User: The target is a DUF4166 domain-containing protein from Ruegeria: MPLALQQLHSNTGHYAGRCDIVEGRGWLIRLALHLGRFPRSANDIPVQVRIDRDDDTWQWVRDFDGHMTRSMLTFDHGADCVRERLGWLTLWLEPVVEAERLLIHIRGLSILGLRCPVFLLPRSSTVEWQSETGDFCFDVSAKMPGLGVLIRYRGWLKPVHVQMDPD

The starting minibinder is: QSRYELLERLVKKYKLSGEYQIILLAFYAALEKMDPEDLDDFFPEVVEENEDVEDKENLTKEEKIEILAEYLAEKLKEIANDNNFEDYQ

Folding the sequences together gives this model.
Amino acid sequence: MPLALQQLHSNTGHYAGRCDIVEGRGWLIRLALHLGRFPRSANDIPVQVRIDRDDDTWQWVRDFDGHMTRSMLTFDHGADCVRERLGWLTLWLEPVVEAERLLIHIRGLSILGLRCPVFLLPRSSTVEWQSETGDFCFDVSAKMPGLGVLIRYRGWLKPVHVQMDPD
Amino acid sequence: QSRYELLERLVKKYKLSGEYQIILLAFYAALEKMDPEDLDDFFPEVVEENEDVEDKENLTKEEKIEILAEYLAEKLKEIANDNNFEDYQ
Repeated sequence: MPLALQQLHSNTGHYAGRCDIVEGRGWLIRLALHLGRFPRSANDIPVQVRIDRDDDTWQWVRDFDGHMTRSMLTFDHGADCVRERLGWLTLWLEPVVEAERLLIHIRGLSILGLRCPVFLLPRSSTVEWQSETGDFCFDVSAKMPGLGVLIRYRGWLKPVHVQMDPD
Repeated sequence: QSRYELLERLVKKYKLSGEYQIILLAFYAALEKMDPEDLDDFFPEVVEENEDVEDKENLTKEEKIEILAEYLAEKLKEIANDNNFEDYQ
């Protein structure tokens, strides 16, 4: 797994970059996106990600040009996957390393604690990779069975270094 | 209490199985928690998308949620019917 992916997923930190966001169509899709506090469609906007840790819980705060989302991630030993709480949604995610990419599959979803049936789970096509210049790149996407595209956002991130005190 | 009566009527009207009932309940609960301003932002689009010809002005939040719950139950029935065509039909 490329260094940029390892660093972002193994460490706390602050990242900044740019992304495009395309939300799906239809009111049910918009409602679902609201439950997860997903941002609205936008082109070439600034994005920041702050990653913090408290014990076994990781917190990701994403800032999409002022639209803030907060994720709490833990490893679910019973399900053997990552559990992410995002707004009113809980996702069970399976990361898979293929060659030099990280694929993210959705294995489960609950809404306000109510478990979604497997045949209605979003189908993820999420991939992360390292660019030729060493940057973290992402293409997050999912489709809802019977409803079509849920959301797609893609872009890149670079580490943000805190200004150090003089020696 | 009124919420449970509505949900029970919709489940019966659209003959939703247990898994679809769970989804209806979850979305209804989410609609109840939604800020009125957010609900107002997408309610007109929902009415238009469902090709409803009646004027839906001056509705309370509760009235809007009831209308949205009806649309949701109908859509869940449509999804359920498509899944019952499990093969190439």

Where do they meet?

Advisor: The binder's second, third and fourth helices cover a largely hydrophobic site: the target's helical stretch from Trp27 to Leu35, its Trp88, and a patch from Ile111 to Leu120. All structures and outcomes here come from prediction, with no binding measured. Each design makes swaps in the template, the best binder so far.

User: Binder Ala26 packs against target Ile111 and Leu114. Does alanine 26 to aspartate make the association less stable?

Advisor: Yes, predicted stability falls, and no reliable pose emerges. A charge probably sits poorly against these hydrophobic side chains.

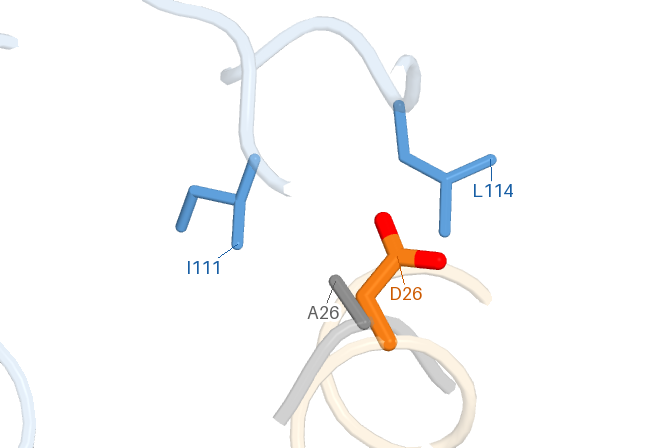
Alanine 26 to aspartate, overlaid on the template's pose near target Ile111 and Leu114, with the old side chain gray, the new orange and target residues blue. Only one of the repeated predictions is pictured each time, with dashes for its possible hydrogen bonds; the discussion ignores those that don't recur across predictions.

User: Binder Glu49 hydrogen-bonds to target Trp27's backbone. Will glutamate 49 to tryptophan bind worse?

Advisor: Yes, far worse in prediction, with placement uncertain. Tryptophan cannot accept that hydrogen bond and may crowd the site.

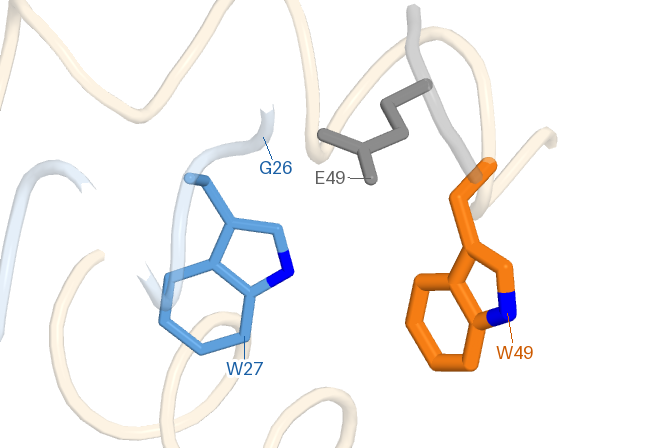
Glutamate 49 to tryptophan, overlaid near target Gly26 and Trp27.

User: Binder Val46 also touches target Trp27. Does valine 46 to alanine give the target a stronger partner?

Advisor: Yes, a much stronger predicted partner, and the new template. Ala46 still touches Trp27, which gains binder Glu45 and loses Leu72. The smaller, helix-friendly residue may let the ring settle better.

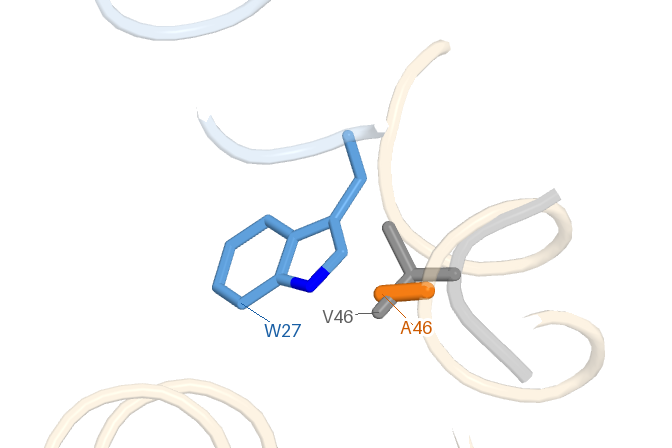
Valine 46 to alanine beside target Trp27.

User: Binder Leu25 touches target Leu114, and binder Asp38 target His34. Do leucine 25 to lysine and aspartate 38 to threonine destabilize the association?

Advisor: No, modelled stability rises, and both swaps enter the template. Lys25 only grazes Leu114, while Thr38 keeps the His34 contact. The contacts don't explain the gain or single out either swap.

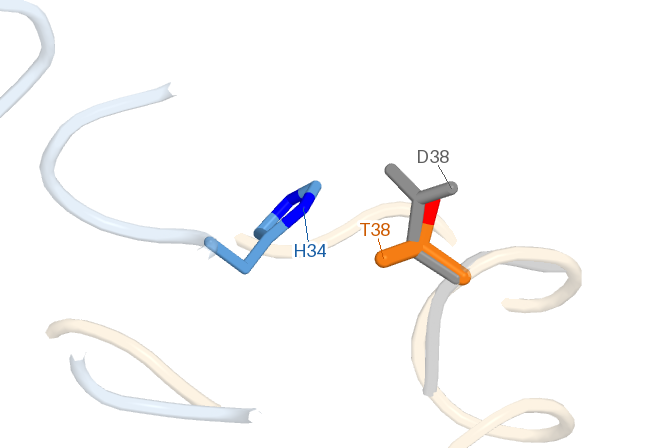
Aspartate 38 to threonine beside target His34.

User: Binder Thr38 rests on target His34, and binder Leu68 on target Trp27. Will threonine 38 to alanine with leucine 68 to proline bind worse?

Advisor: Yes, much worse by prediction, with no dependable pose. Proline may disrupt the fourth helix, though the trimmed threonine could contribute.

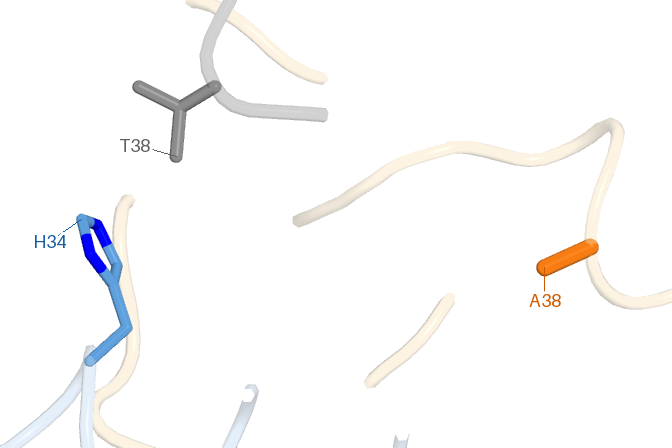
Threonine 38 to alanine, overlaid near target His34.

User: Binder Glu19 touches target Pro117 and Phe119, Ala26 meets target Ile111 and Leu114, and Ala29 grazes target Leu112. Do glutamate 19 to arginine, alanine 26 to leucine and alanine 29 to methionine make a stronger partner?

Advisor: No, a far weaker one is expected. Arg19 keeps its neighbours, and Leu26 and Met29 touch Leu114, but binder residues 26 and 27 both lose Ile111. Added bulk may push the helix away.

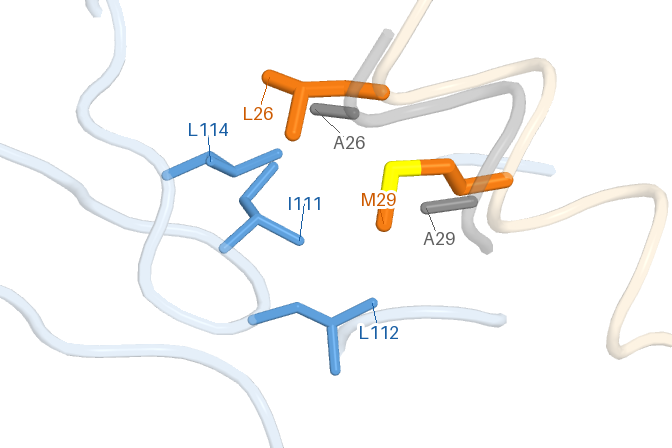
Alanine 26 to leucine and alanine 29 to methionine near target Ile111, Leu112 and Leu114.

User: Take alanine 26 to phenylalanine, aspartate 41 to tyrosine and asparagine 83 to aspartate. Ala26 sits on target Ile111 and Leu114; the others brush target Arg30 and Phe119, respectively. Is the association less stable?

Advisor: Yes, computed stability drops sharply. Phe26 reaches target Trp88, Ile111 and Leu112, Tyr41 hydrogen-bonds to target Arg40, and Asp83 makes no steady contact. Contacts with target Cys116, Phe119 and Leu120 are lost, perhaps through crowding.

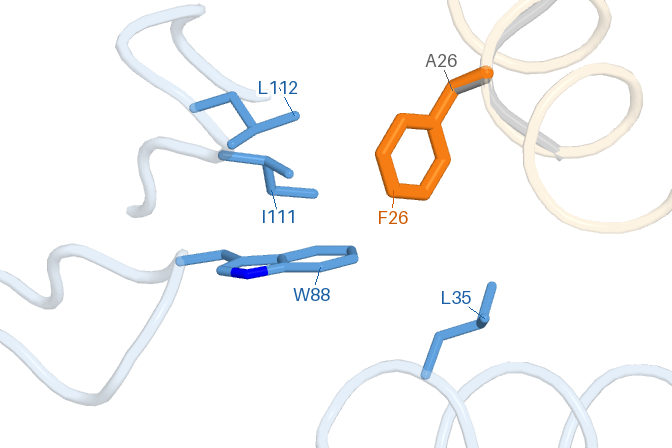
Alanine 26 to phenylalanine near target Trp88, Ile111 and Leu112, with the old binder overlaid on the new pose.

User: What about glutamate 19 to leucine, alanine 29 to serine and alanine 46 to valine? The old residues meet target Pro117 and Phe119, Leu112 (lightly), and Trp27, respectively. Is binding worse?

Advisor: Yes, predicted binding is far worse, and the pose is unresolved. Restoring valine undoes an earlier gain, but the other swaps may also matter.

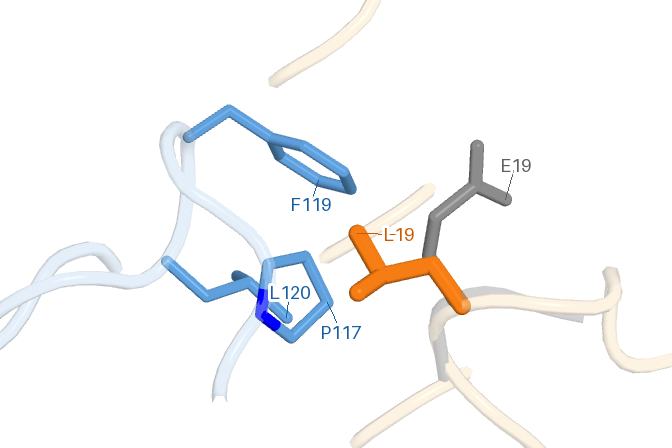
Glutamate 19 to leucine, overlaid near target Pro117, Phe119 and Leu120.

User: Binder Tyr20 covers target Phe119 and Leu120, and Ala26 target Ile111 and Leu114. Do tyrosine 20 to glutamate and alanine 26 to arginine yield a stronger partner?

Advisor: No, a much weaker predicted one. Arg26 hydrogen-bonds to target Leu112's backbone but leaves Ile111, and Glu20 loses Leu120. Both charges probably suit this greasy patch poorly.

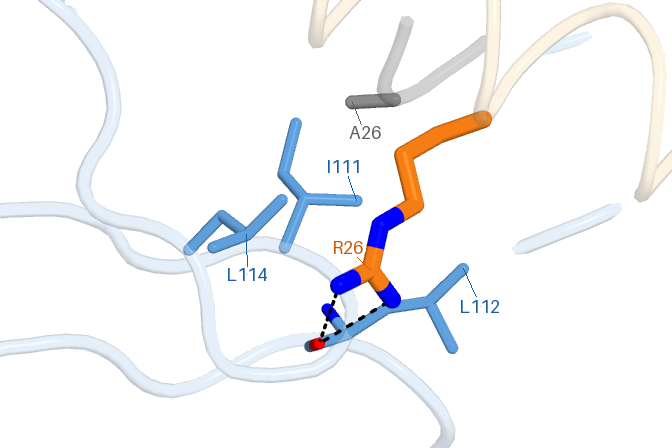
Alanine 26 to arginine near target Ile111, Leu112 and Leu114.

User: Binder Thr38 touches target His34, and Asn50 skims target Trp27. Do threonine 38 to serine and asparagine 50 to tryptophan lower stability?

Advisor: Yes, greatly in the model, which cannot place the binder confidently. Crowding near Trp27 or losing threonine's methyl could be responsible.

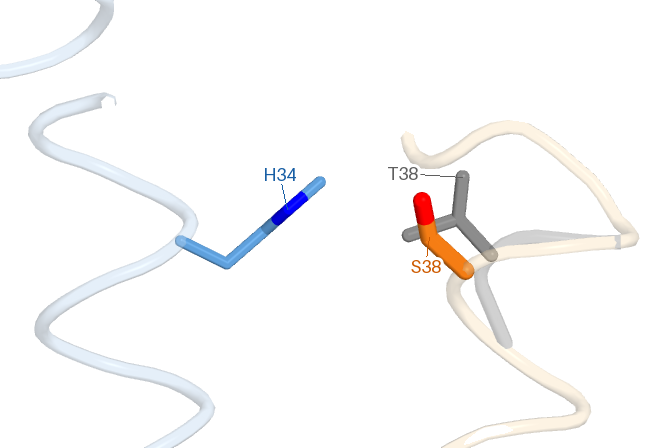
Threonine 38 to serine near target His34.

User: Binder Lys75 lies against target Leu28 and Leu147. Will lysine 75 to tyrosine bind worse?

Advisor: Yes, it is predicted to. Tyr75 keeps both contacts and hydrogen-bonds to target Pro145's backbone, but binder Ile79 loses target Gly146. The rigid ring may displace its neighbour.

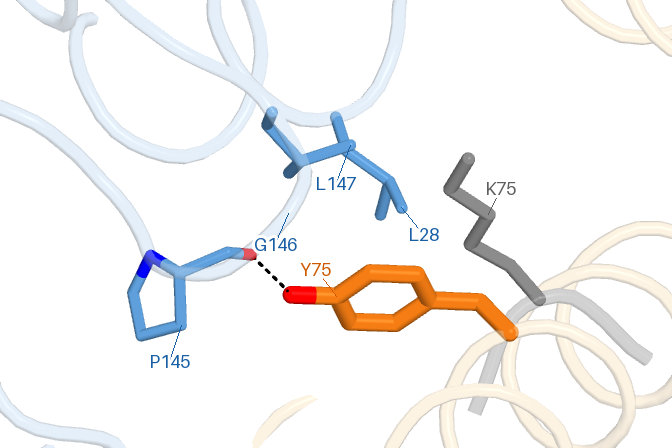
Lysine 75 to tyrosine among target Leu28, Pro145, Gly146 and Leu147.

User: Binder Ile79 packs against target Gly146. Does isoleucine 79 to glutamate make a stronger partner?

Advisor: No, a far weaker one in prediction. Glu79 only brushes target Pro145 and Gly146, suggesting this loop needs nonpolar cover.

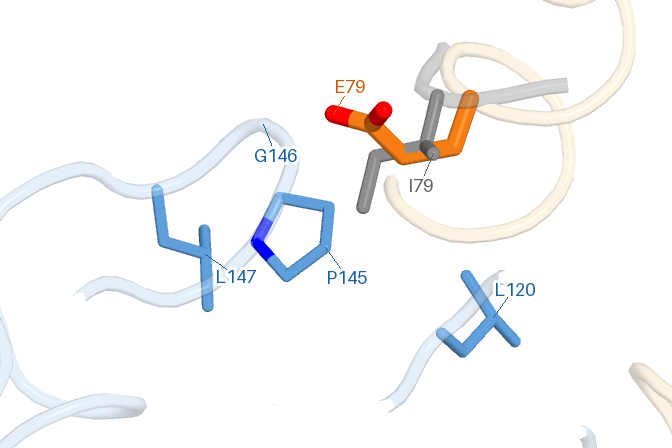
Isoleucine 79 to glutamate near target Pro145, Gly146 and Leu147.

User: Binder Ser2 makes no steady contact, while Lys33 lies on target Trp88 and Leu112. Do serine 2 to threonine and lysine 33 to arginine reduce stability?

Advisor: No, predicted stability is about the same, and the template stays. Thr2 remains uninvolved, and Arg33, similarly long and positive, keeps both contacts.

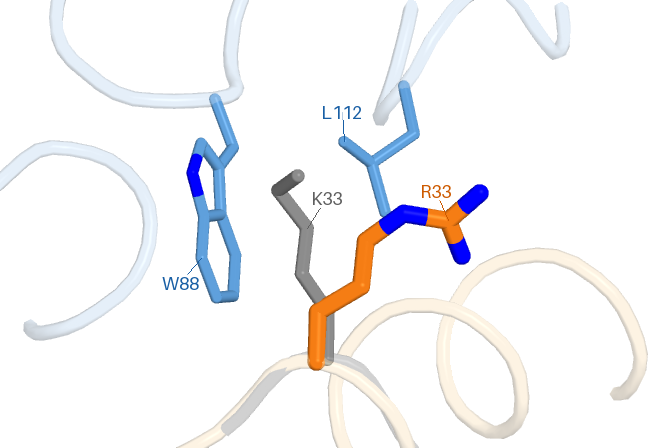
Lysine 33 to arginine beside target Trp88 and Leu112.

User: Consider alanine 29 to leucine, phenylalanine 42 to leucine and glutamate 45 to methionine. Ala29 grazes target Leu112, and Phe42 touches target Arg30, Leu31 and His34. Glu45 touches target Trp27, hydrogen-bonds to its backbone and forms a salt bridge with Arg30. Is binding worse?

Advisor: No, predicted binding improves, making this the template. Leu29 skims Leu112 and Leu114, Leu42 keeps Arg30 and Leu31, and Met45 lies against Trp27 and Arg30. Nonpolar packing may outweigh the lost polar bonds, though no swap is isolated.

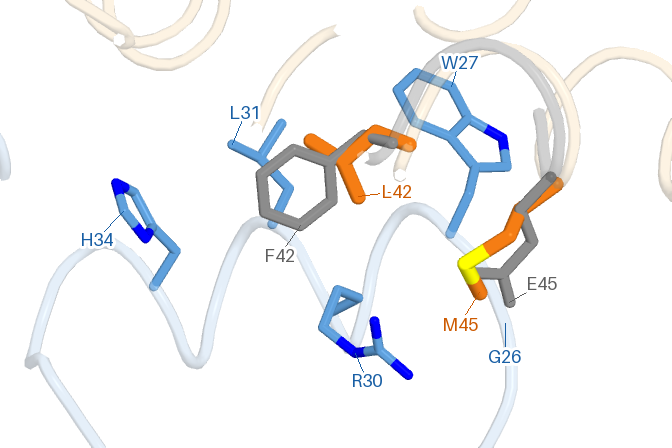
Phenylalanine 42 to leucine and glutamate 45 to methionine near target Trp27, Arg30, Leu31 and His34.

User: Binder Tyr20 rests on target Phe119 and Leu120. Does tyrosine 20 to phenylalanine give a stronger partner?

Advisor: No, an equivalent one is expected, so the template stands. Phe20 keeps both contacts, suggesting the hydroxyl is dispensable.

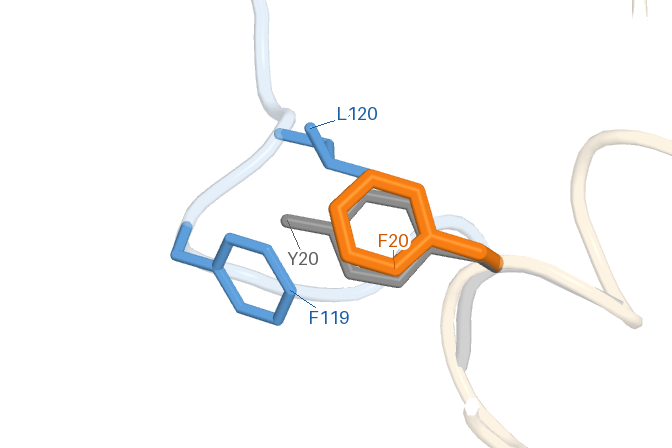
Tyrosine 20 to phenylalanine beside target Phe119 and Leu120.

User: Binder Leu42 contacts target Arg30 and Leu31. Does leucine 42 to arginine destabilize the association?

Advisor: Yes, severely in prediction, leaving no trustworthy pose. Arginine probably repels Arg30 and covers Leu31 poorly.

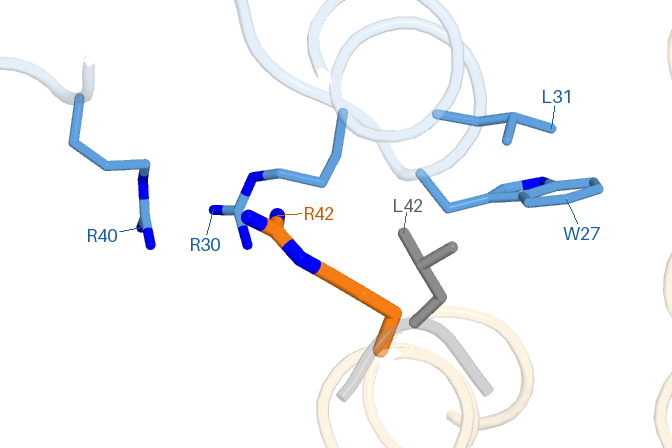
Leucine 42 to arginine, overlaid near target Trp27, Arg30 and Leu31.

User: What about alanine 26 to glutamate, lysine 33 to arginine and lysine 75 to tyrosine? The old residues touch target Ile111 and Leu114, Trp88 and Leu112, and Leu28 and Leu147, respectively. Is binding worse?

Advisor: Yes, far worse as modelled, and the binder shifts. Glu26 loses Ile111, Arg33 loses steady contact, and Tyr75 adds target Leu120 and a hydrogen bond to target Pro145's backbone. The charge at 26 and ring at 75 are likely contributors, given the earlier single swaps.

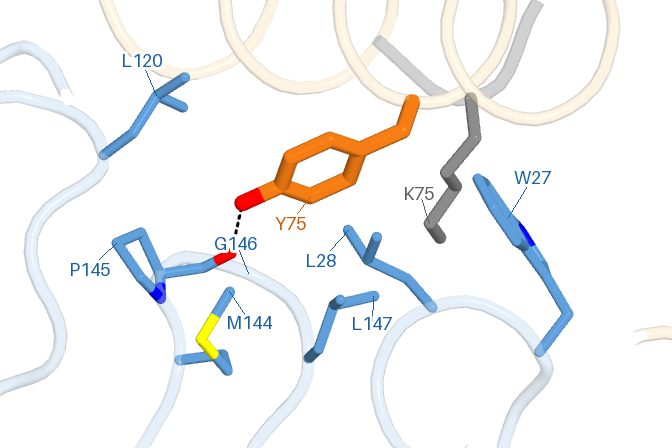
Lysine 75 to tyrosine near target Leu28, Leu120, Pro145 and Leu147.

User: Which design is best overall, and what does this target want?

Advisor: The best carries Lys25, Leu29, Thr38, Leu42, Met45 and Ala46, and is predicted to bind far better than the start, with a confident interface: QSRYELLERLVKKYKLSGEYQIILKAFYLALEKMDPETLDDLFPMAVEENEDVEDKENLTKEEKIEILAEYLAEKLKEIANDNNFEDYQ

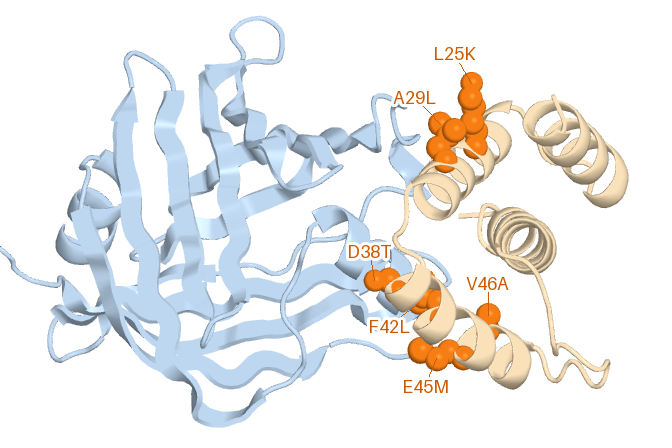
The final complex, target pale blue and binder pale orange, with changed side chains as orange spheres.

The predictions favor close, mostly nonpolar packing. Around target Trp27, Arg30 and Leu31, they favor a small alanine at binder 46, Glu49 with its backbone hydrogen bond, and Leu42 and Met45, which arrived together with Leu29. Thr38 meets target His34, though its own contribution is unresolved.

Against target Ile111 and Leu114, they favor Ala26: every design with something larger or charged there fares worse. Binder Phe27, never swapped, bridges target Leu31 and Ile111. Either tyrosine or phenylalanine at 20 suits target Phe119 and Leu120, and lysine or arginine at 33 suits target Trp88. Flexible Lys75 and hydrophobic Ile79 suit the target's Gly146 and Leu147.

They disfavor charge at binder 26 or 79, arginine at 42, bulky rings at 49 or 75, and probably proline within the fourth helix. An added hydrogen bond alone is no sign of better predicted binding.